Researcher: The site on this Nudix hydrolase domain-containing protein from Chloroflexota mixes greasy side chains, exposed backbone and charges of both signs. How can a minibinder cover the greasy parts while satisfying the polar ones?

The target is MPVEEQGAGLNRYRVIPRVLIFIFHQDAVLLIKGAPTKRLWANYYNGIGGHVERGEDILSAARRELLEEASLAIPQIHLCGTVMVDAEPDSGIGLFVFRGDAPAPAKVHSDEGETEWVPVVDLEKYPLVEDLRVLIPKITHMQPEDAPFAARYYYDEGQKLHIVFAPEFDYGAASS

The starting binder is QDEDEFDFTAEGVFSNFPGFFFFDAEEVDDDDEIQAVLEALLAALDDDDVDEAEVIELLRELRRLFFNRARRR

Predicted starting complex, target first:
Amino acid sequence: MPVEEQGAGLNRYRVIPRVLIFIFHQDAVLLIKGAPTKRLWANYYNGIGGHVERGEDILSAARRELLEEASLAIPQIHLCGTVMVDAEPDSGIGLFVFRGDAPAPAKVHSDEGETEWVPVVDLEKYPLVEDLRVLIPKITHMQPEDAPFAARYYYDEGQKLHIVFAPEFDYGAASS
Amino acid sequence: QDEDEFDFTAEGVFSNFPGFFFFDAEEVDDDDEIQAVLEALLAALDDDDVDEAEVIELLRELRRLFFNRARRR
Repeated sequence: MPVEEQGAGLNRYRVIPRVLIFIFHQDAVLLIKGAPTKRLWANYYNGIGGHVERGEDILSAARRELLEEASLAIPQIHLCGTVMVDAEPDSGIGLFVFRGDAPAPAKVHSDEGETEWVPVVDLEKYPLVEDLRVLIPKITHMQPEDAPFAARYYYDEGQKLHIVFAPEFDYGAASS
Repeated sequence: QDEDEFDFTAEGVFSNFPGFFFFDAEEVDDDDEIQAVLEALLAALDDDDVDEAEVIELLRELRRLFFNRARRR
């Protein structure tokens, strides 16, 4: 019996899966600068990422996007966060955020834009979308053993974006 | 209310989109409906007396169109 016939129903909340990857070299993050000829986000900086395709797990999707957009084959990327993005009452976007470290800087030009290493301390100087101004510092300060962050994006009535992180737990704390 | 008021300039508007919308940028360049809303949004932002309610409605419509296109892929 097909999965759609098992009572899971078309009324369930659904998400379109996407991946977002941040690669670091020392204190710099690899971003993509939007081509100056584009109408949307010309010269704006974004992370590496894209869609999760049918038949892919999220790690394989992240590795594929990294290779396609930055010509980097970094097997040691890891999930560092998840984001639920509100869109429609019954559907939204599920964003899976990865981090990796590169041994040396690289620069790649592609149809999507040109990659550039941006020192994290200089992010304020770059045309950068607002969610990355929150995510990149968060990720920079995480340790590899930290649990992935969980966040939700939503827009208020004035169409301002809000980013809400789930509280962290200390499961290993001794009784004091 | 937050001290960080919404920036009703082109820069403020485009920075308020999450980065994952960028992943669809090539596809939306050829979408006539999205381009029409974008043109209206840019024109509203270029006005000497920006109509904030109009900008908000155009932003809501633009995000709706982006999401609906992403669903169709």

Modeller: We can compare each mutant with the working design, the best so far. All structures and effects on binding here are model predictions, untested by any assay.

Researcher: What does F67L do, in the binder's fourth helix?

Modeller: It is disfavored by the calculation. F67 spreads across target I16, A87, E88, S91, G92 and I93, while leucine loses I16, S91 and G92. This patch seems to need the ring's breadth.

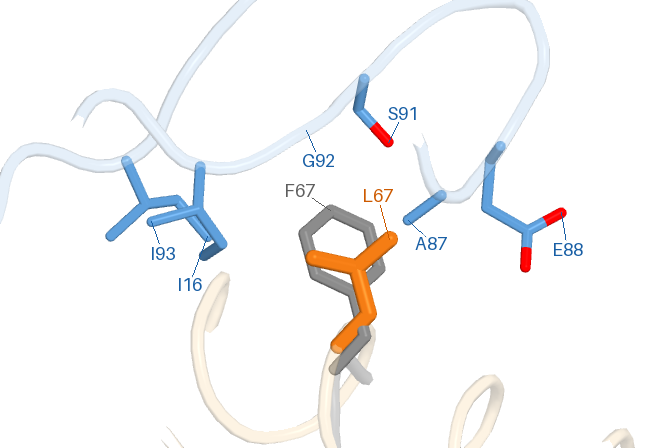
F67L beside target I16, A87 and I93, with the old side chain gray, the new one orange and target residues blue. Only one of the repeated predictions is pictured each time, with dashes for its possible hydrogen bonds; some don't hold up in repeat predictions, and the text doesn't count them.

Researcher: And E26D, in the second helix?

Modeller: The calculation is indifferent, so E26 stays. Aspartate turns a glancing contact with target K38 into a salt bridge, but sits near the target's negative E112. Attraction and repulsion may cancel.

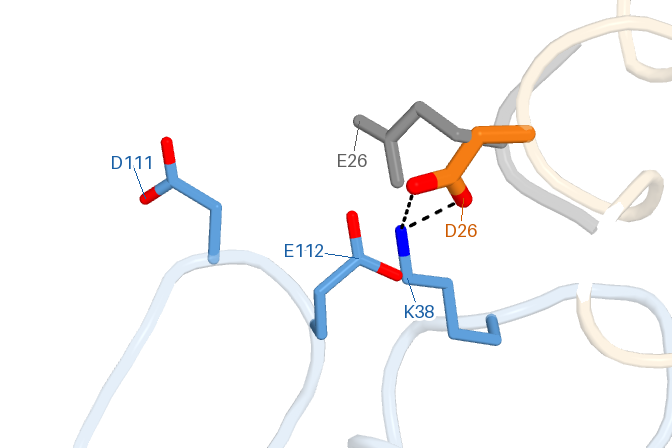
E26D with target K38, D111 and E112.

Researcher: What about G19S and F23Q in that helix, with L59I in the fourth?

Modeller: The calculation favors them, and this becomes the working design. S19 keeps glycine's backbone hydrogen bonds to target N46 and D131, adds a side-chain bond to D131 and touches L132. F23 lay against target I48, G49 and G50, whereas Q23 hydrogen-bonds to R18 and the G47 backbone. I59 sits more snugly against target Q159. Satisfying polar groups plausibly helps, though no mutation can take sole credit.

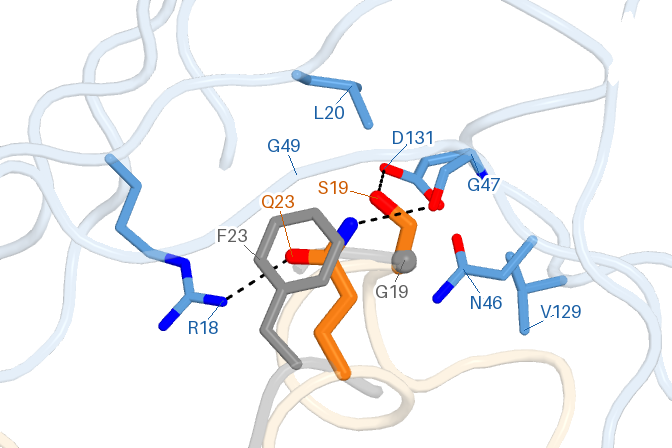
F23Q and G19S with target R18, N46, G47 and D131.

Researcher: Suppose we add F14D, F20Y and Q23H?

Modeller: That mutant is strongly disfavored. D14, in the first helix, loses target L40 and puts a charge against W41 and Y44, which may be costly. Y20 still meets target V85 and I93, while H23 trades the hydrogen bond to R18 for one to the G49 backbone. The blame cannot be divided.

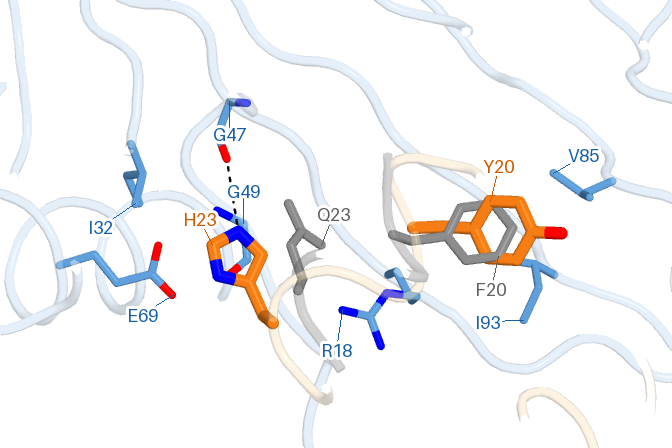
Q23H and F20Y with target R18, G47, G49, V85 and I93.

Researcher: How do E26K, R63H and F67R fare?

Modeller: The calculation disfavors them heavily. K26 only grazes the target's like-charged K38, and H63 loses arginine's hydrogen bond to Q159. R67 gains a salt bridge with target E88 but abandons most of the ring's patch, echoing F67L.

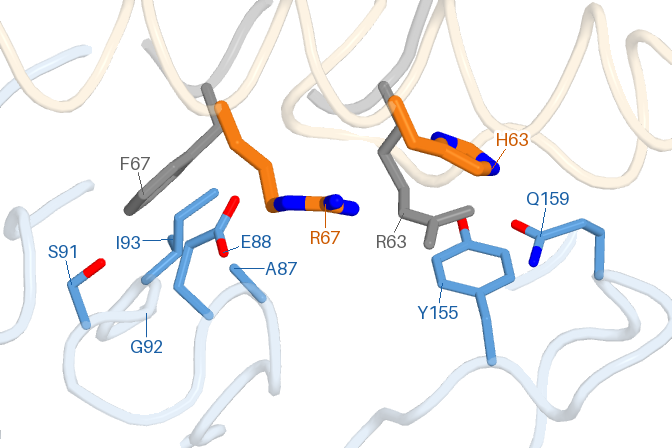
F67R and R63H with target A87, E88, Y155 and Q159.

Researcher: What about F14L alone?

Modeller: It is favored and carried forward. Leucine keeps target L40 and W41 and also reaches Y44, although the backbone hydrogen bond to W41 goes. A compact nonpolar side chain may fit among these residues better than a ring.

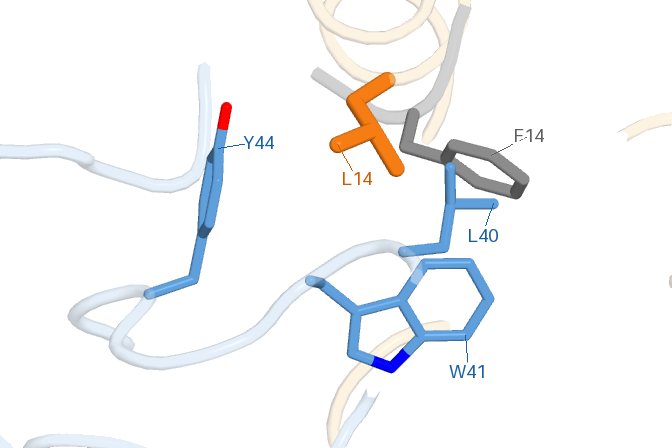
F14L with target L40, W41 and Y44.

Researcher: And A70I, in the fourth helix?

Modeller: This one is disfavored. Alanine hardly reaches target I16 and H51; isoleucine contacts both, plus I93, and its backbone hydrogen-bonds to H51. However, binder E26 and D29 lose their salt bridges to target K38, so the bulk may shift the binder at a cost elsewhere.

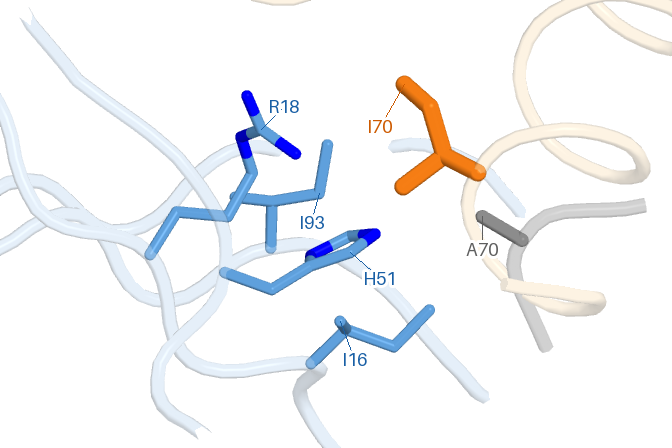
A70I with target I16, H51 and I93.

Researcher: What follows from A10K in the first helix, with R71E and R73Q near the C-terminus?

Modeller: The calculation favors the set, which joins the working design. K10 rests against target L40, which alanine only brushed. E71 still meets target I16 but gives up arginine's salt bridge to D90 and hydrogen bond to S91. Position 73 has no lasting contact either way. The lysine's long carbon chain may help, but the contacts do not clearly explain the gain.

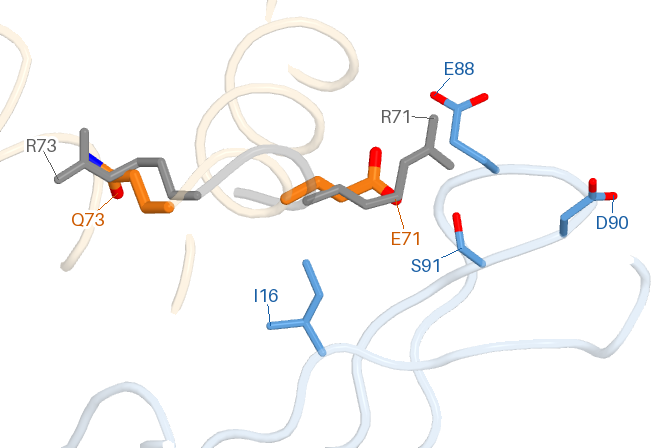
R71E and R73Q with target I16, D90 and S91.

Researcher: What about F17M, in the loop after the first helix?

Modeller: It is strongly disfavored. F17 only skims target V129, E130 and Y155, while methionine settles against W41. Neighboring binder P18 loses target D131 and L161. Perhaps the ring holds this loop in shape, since its own contacts explain little.

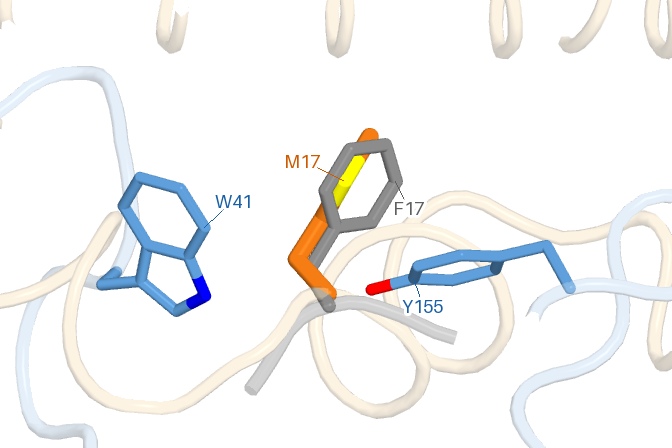
F17M with target W41 and Y155.

Researcher: And F17M together with D29E and E54R?

Modeller: The calculation disfavors this too. M17 again meets target W41, E29 loses the loop aspartate's salt bridge to K38, and position 54 stays clear of the target. Why the setback is smaller than with F17M alone is unclear.

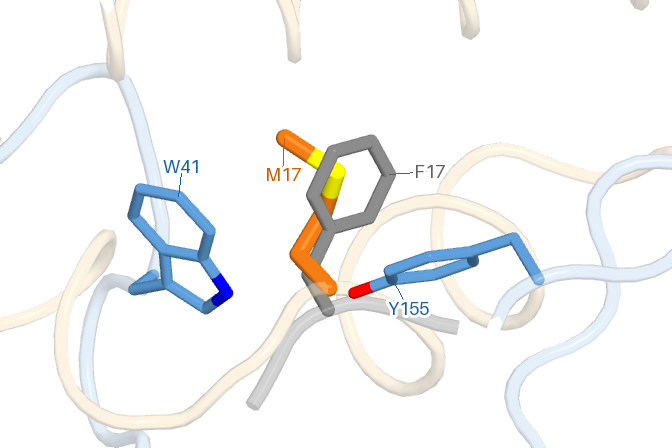
F17M, from this combination, with target W41 and Y155.

Researcher: What does N16G do, in the first helix?

Modeller: It comes out disfavored. Glycine keeps the backbone hydrogen bond to target Y155, but loses asparagine's contacts with K160 and L161, including a hydrogen bond to the L161 backbone. That side chain probably helps anchor the helix.

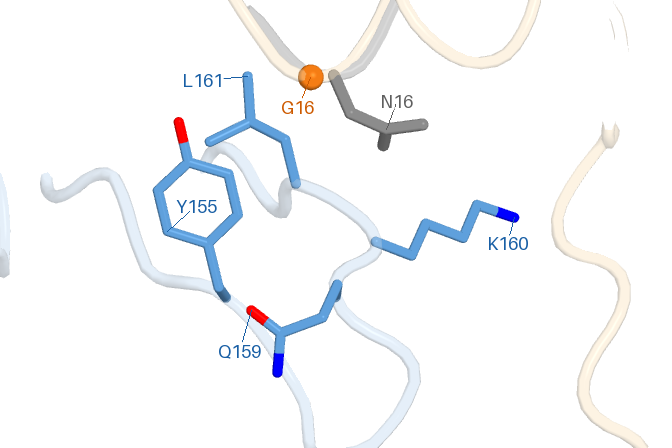
N16G with target Y155, K160 and L161.

Researcher: And L14H?

Modeller: The calculation disfavors it. Histidine keeps target L40 and Y44 but loses W41, and binder N16 slips from target K160 and L161. A polar ring seems a poorer match here than leucine.

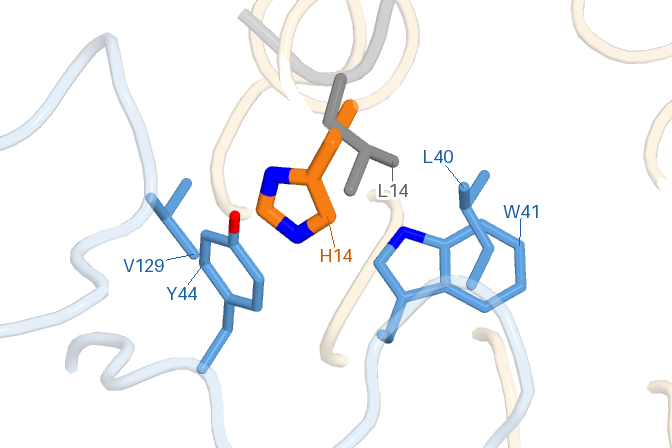
L14H with target L40, W41 and Y44.

Researcher: How about F17M with V28F and I56R?

Modeller: This mutant is disfavored. M17 lies against target W41, and F28 grazes L40 and W41, which valine did not reach. R56 exchanges isoleucine's contact with target Q159 for a hydrogen bond to the G158 backbone. These additions apparently do not make up for replacing F17.

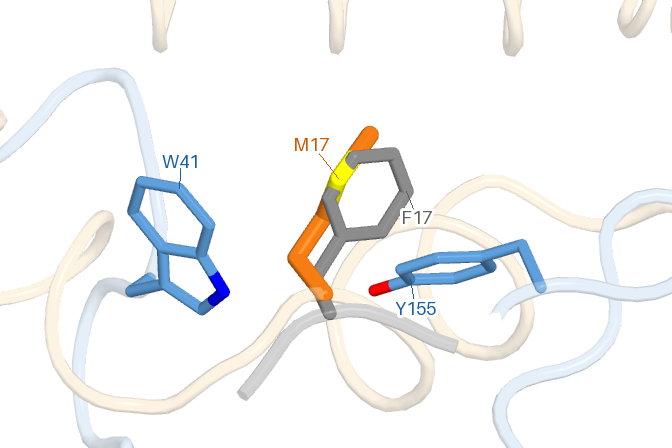
F17M, from this mutant, with target W41 and Y155.

Researcher: What happens with R63V, in the fourth helix?

Modeller: The calculation disfavors it by a wide margin. Valine still touches target Y155 but cannot hydrogen-bond to Q159, and binder N16 loses its backbone bond to Y155. Arginine's length and polar tip both seem useful, consistent with the mutant carrying R63H.

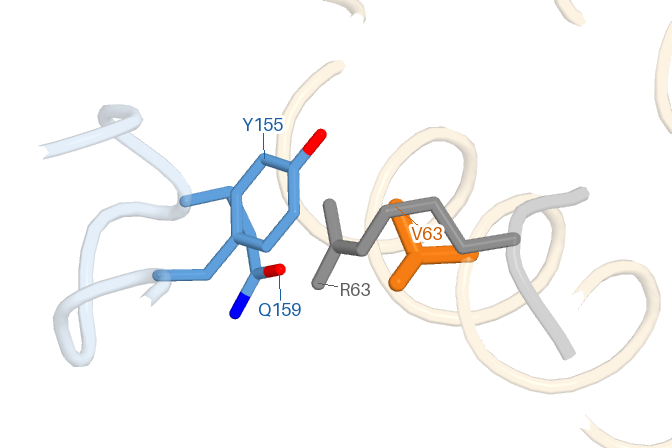
R63V with target Y155 and Q159.

Researcher: And S15N, P18F and L38F?

Modeller: Together they are strongly disfavored. N15 hydrogen-bonds to target Y44 and the E130 backbone, where serine simply touched E130. F18 adds target V85 and Y155 to proline's contacts, and F38, in the third helix, adds L40 to W41. These gains do not explain the result; losing proline's rigidity might.

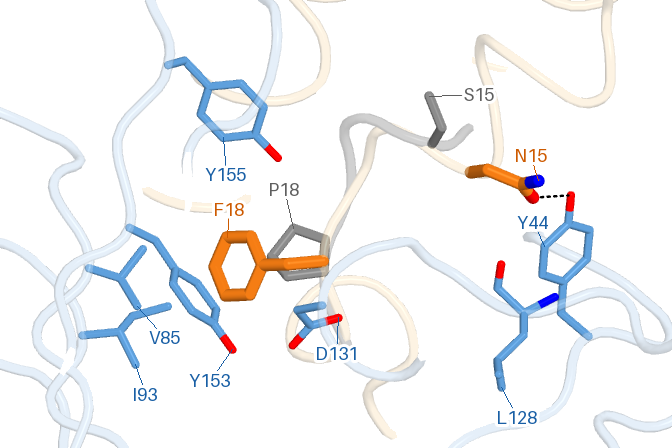
P18F and S15N with target Y44, V85, Y153 and Y155.

Researcher: What about L14F, S19A and Q23L?

Modeller: The calculation weighs heavily against them. F14 only grazes target W41 and Y44, A19 loses the side-chain hydrogen bond to D131, and L23 lies on G49 and G50 without bonding to the G47 backbone. Reversing F14L probably contributes, and the lost hydrogen bonds may too.

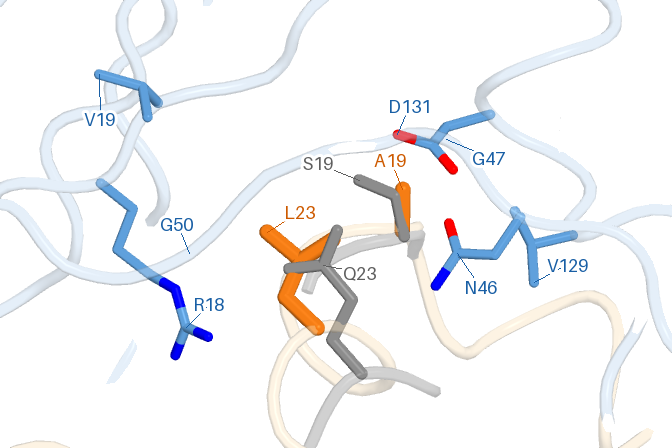
Q23L and S19A with target N46, G47, G50 and D131.

Researcher: Which design is best overall?

Modeller: The one carrying A10K, F14L, G19S, F23Q, L59I, R71E and R73Q. It is strongly favored over the start, with a confidently predicted interface.

Its sequence is QDEDEFDFTKEGVLSNFPSFFFQDAEEVDDDDEIQAVLEALLAALDDDDVDEAEVIELIRELRRLFFNRAERQ

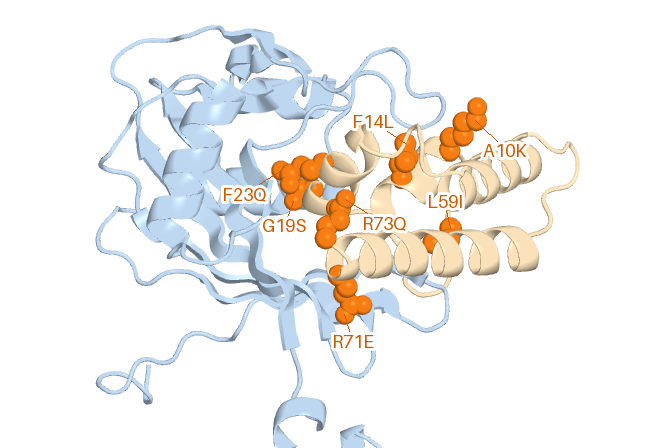
The final complex, with the target pale blue, the binder pale orange and side chains that differ from the start as orange spheres.

Researcher: So what does this target want from a binder?

Modeller: The predictions favor nonpolar side chains of particular shapes: leucine at binder position 14 against target L40, W41 and Y44, a broad ring at 67 over target I16, A87 and I93, and phenylalanine retained at 17. Binder P18, F20 and F22 supply further nonpolar contact.

They also favor polar side chains with partners in reach: binder N16 for the target's L161 backbone, and R63 for target Q159. Binder S19 and Q23 appear to suit target D131 and the G47 backbone, though their evidence comes only from combined mutations.

Avoid shrinking binder positions 16, 63 or 67, putting polar groups at 14, using methionine at 17 or adding bulk at 70. Extra contacts or a new salt bridge do not by themselves improve predicted binding, especially when established contacts are lost.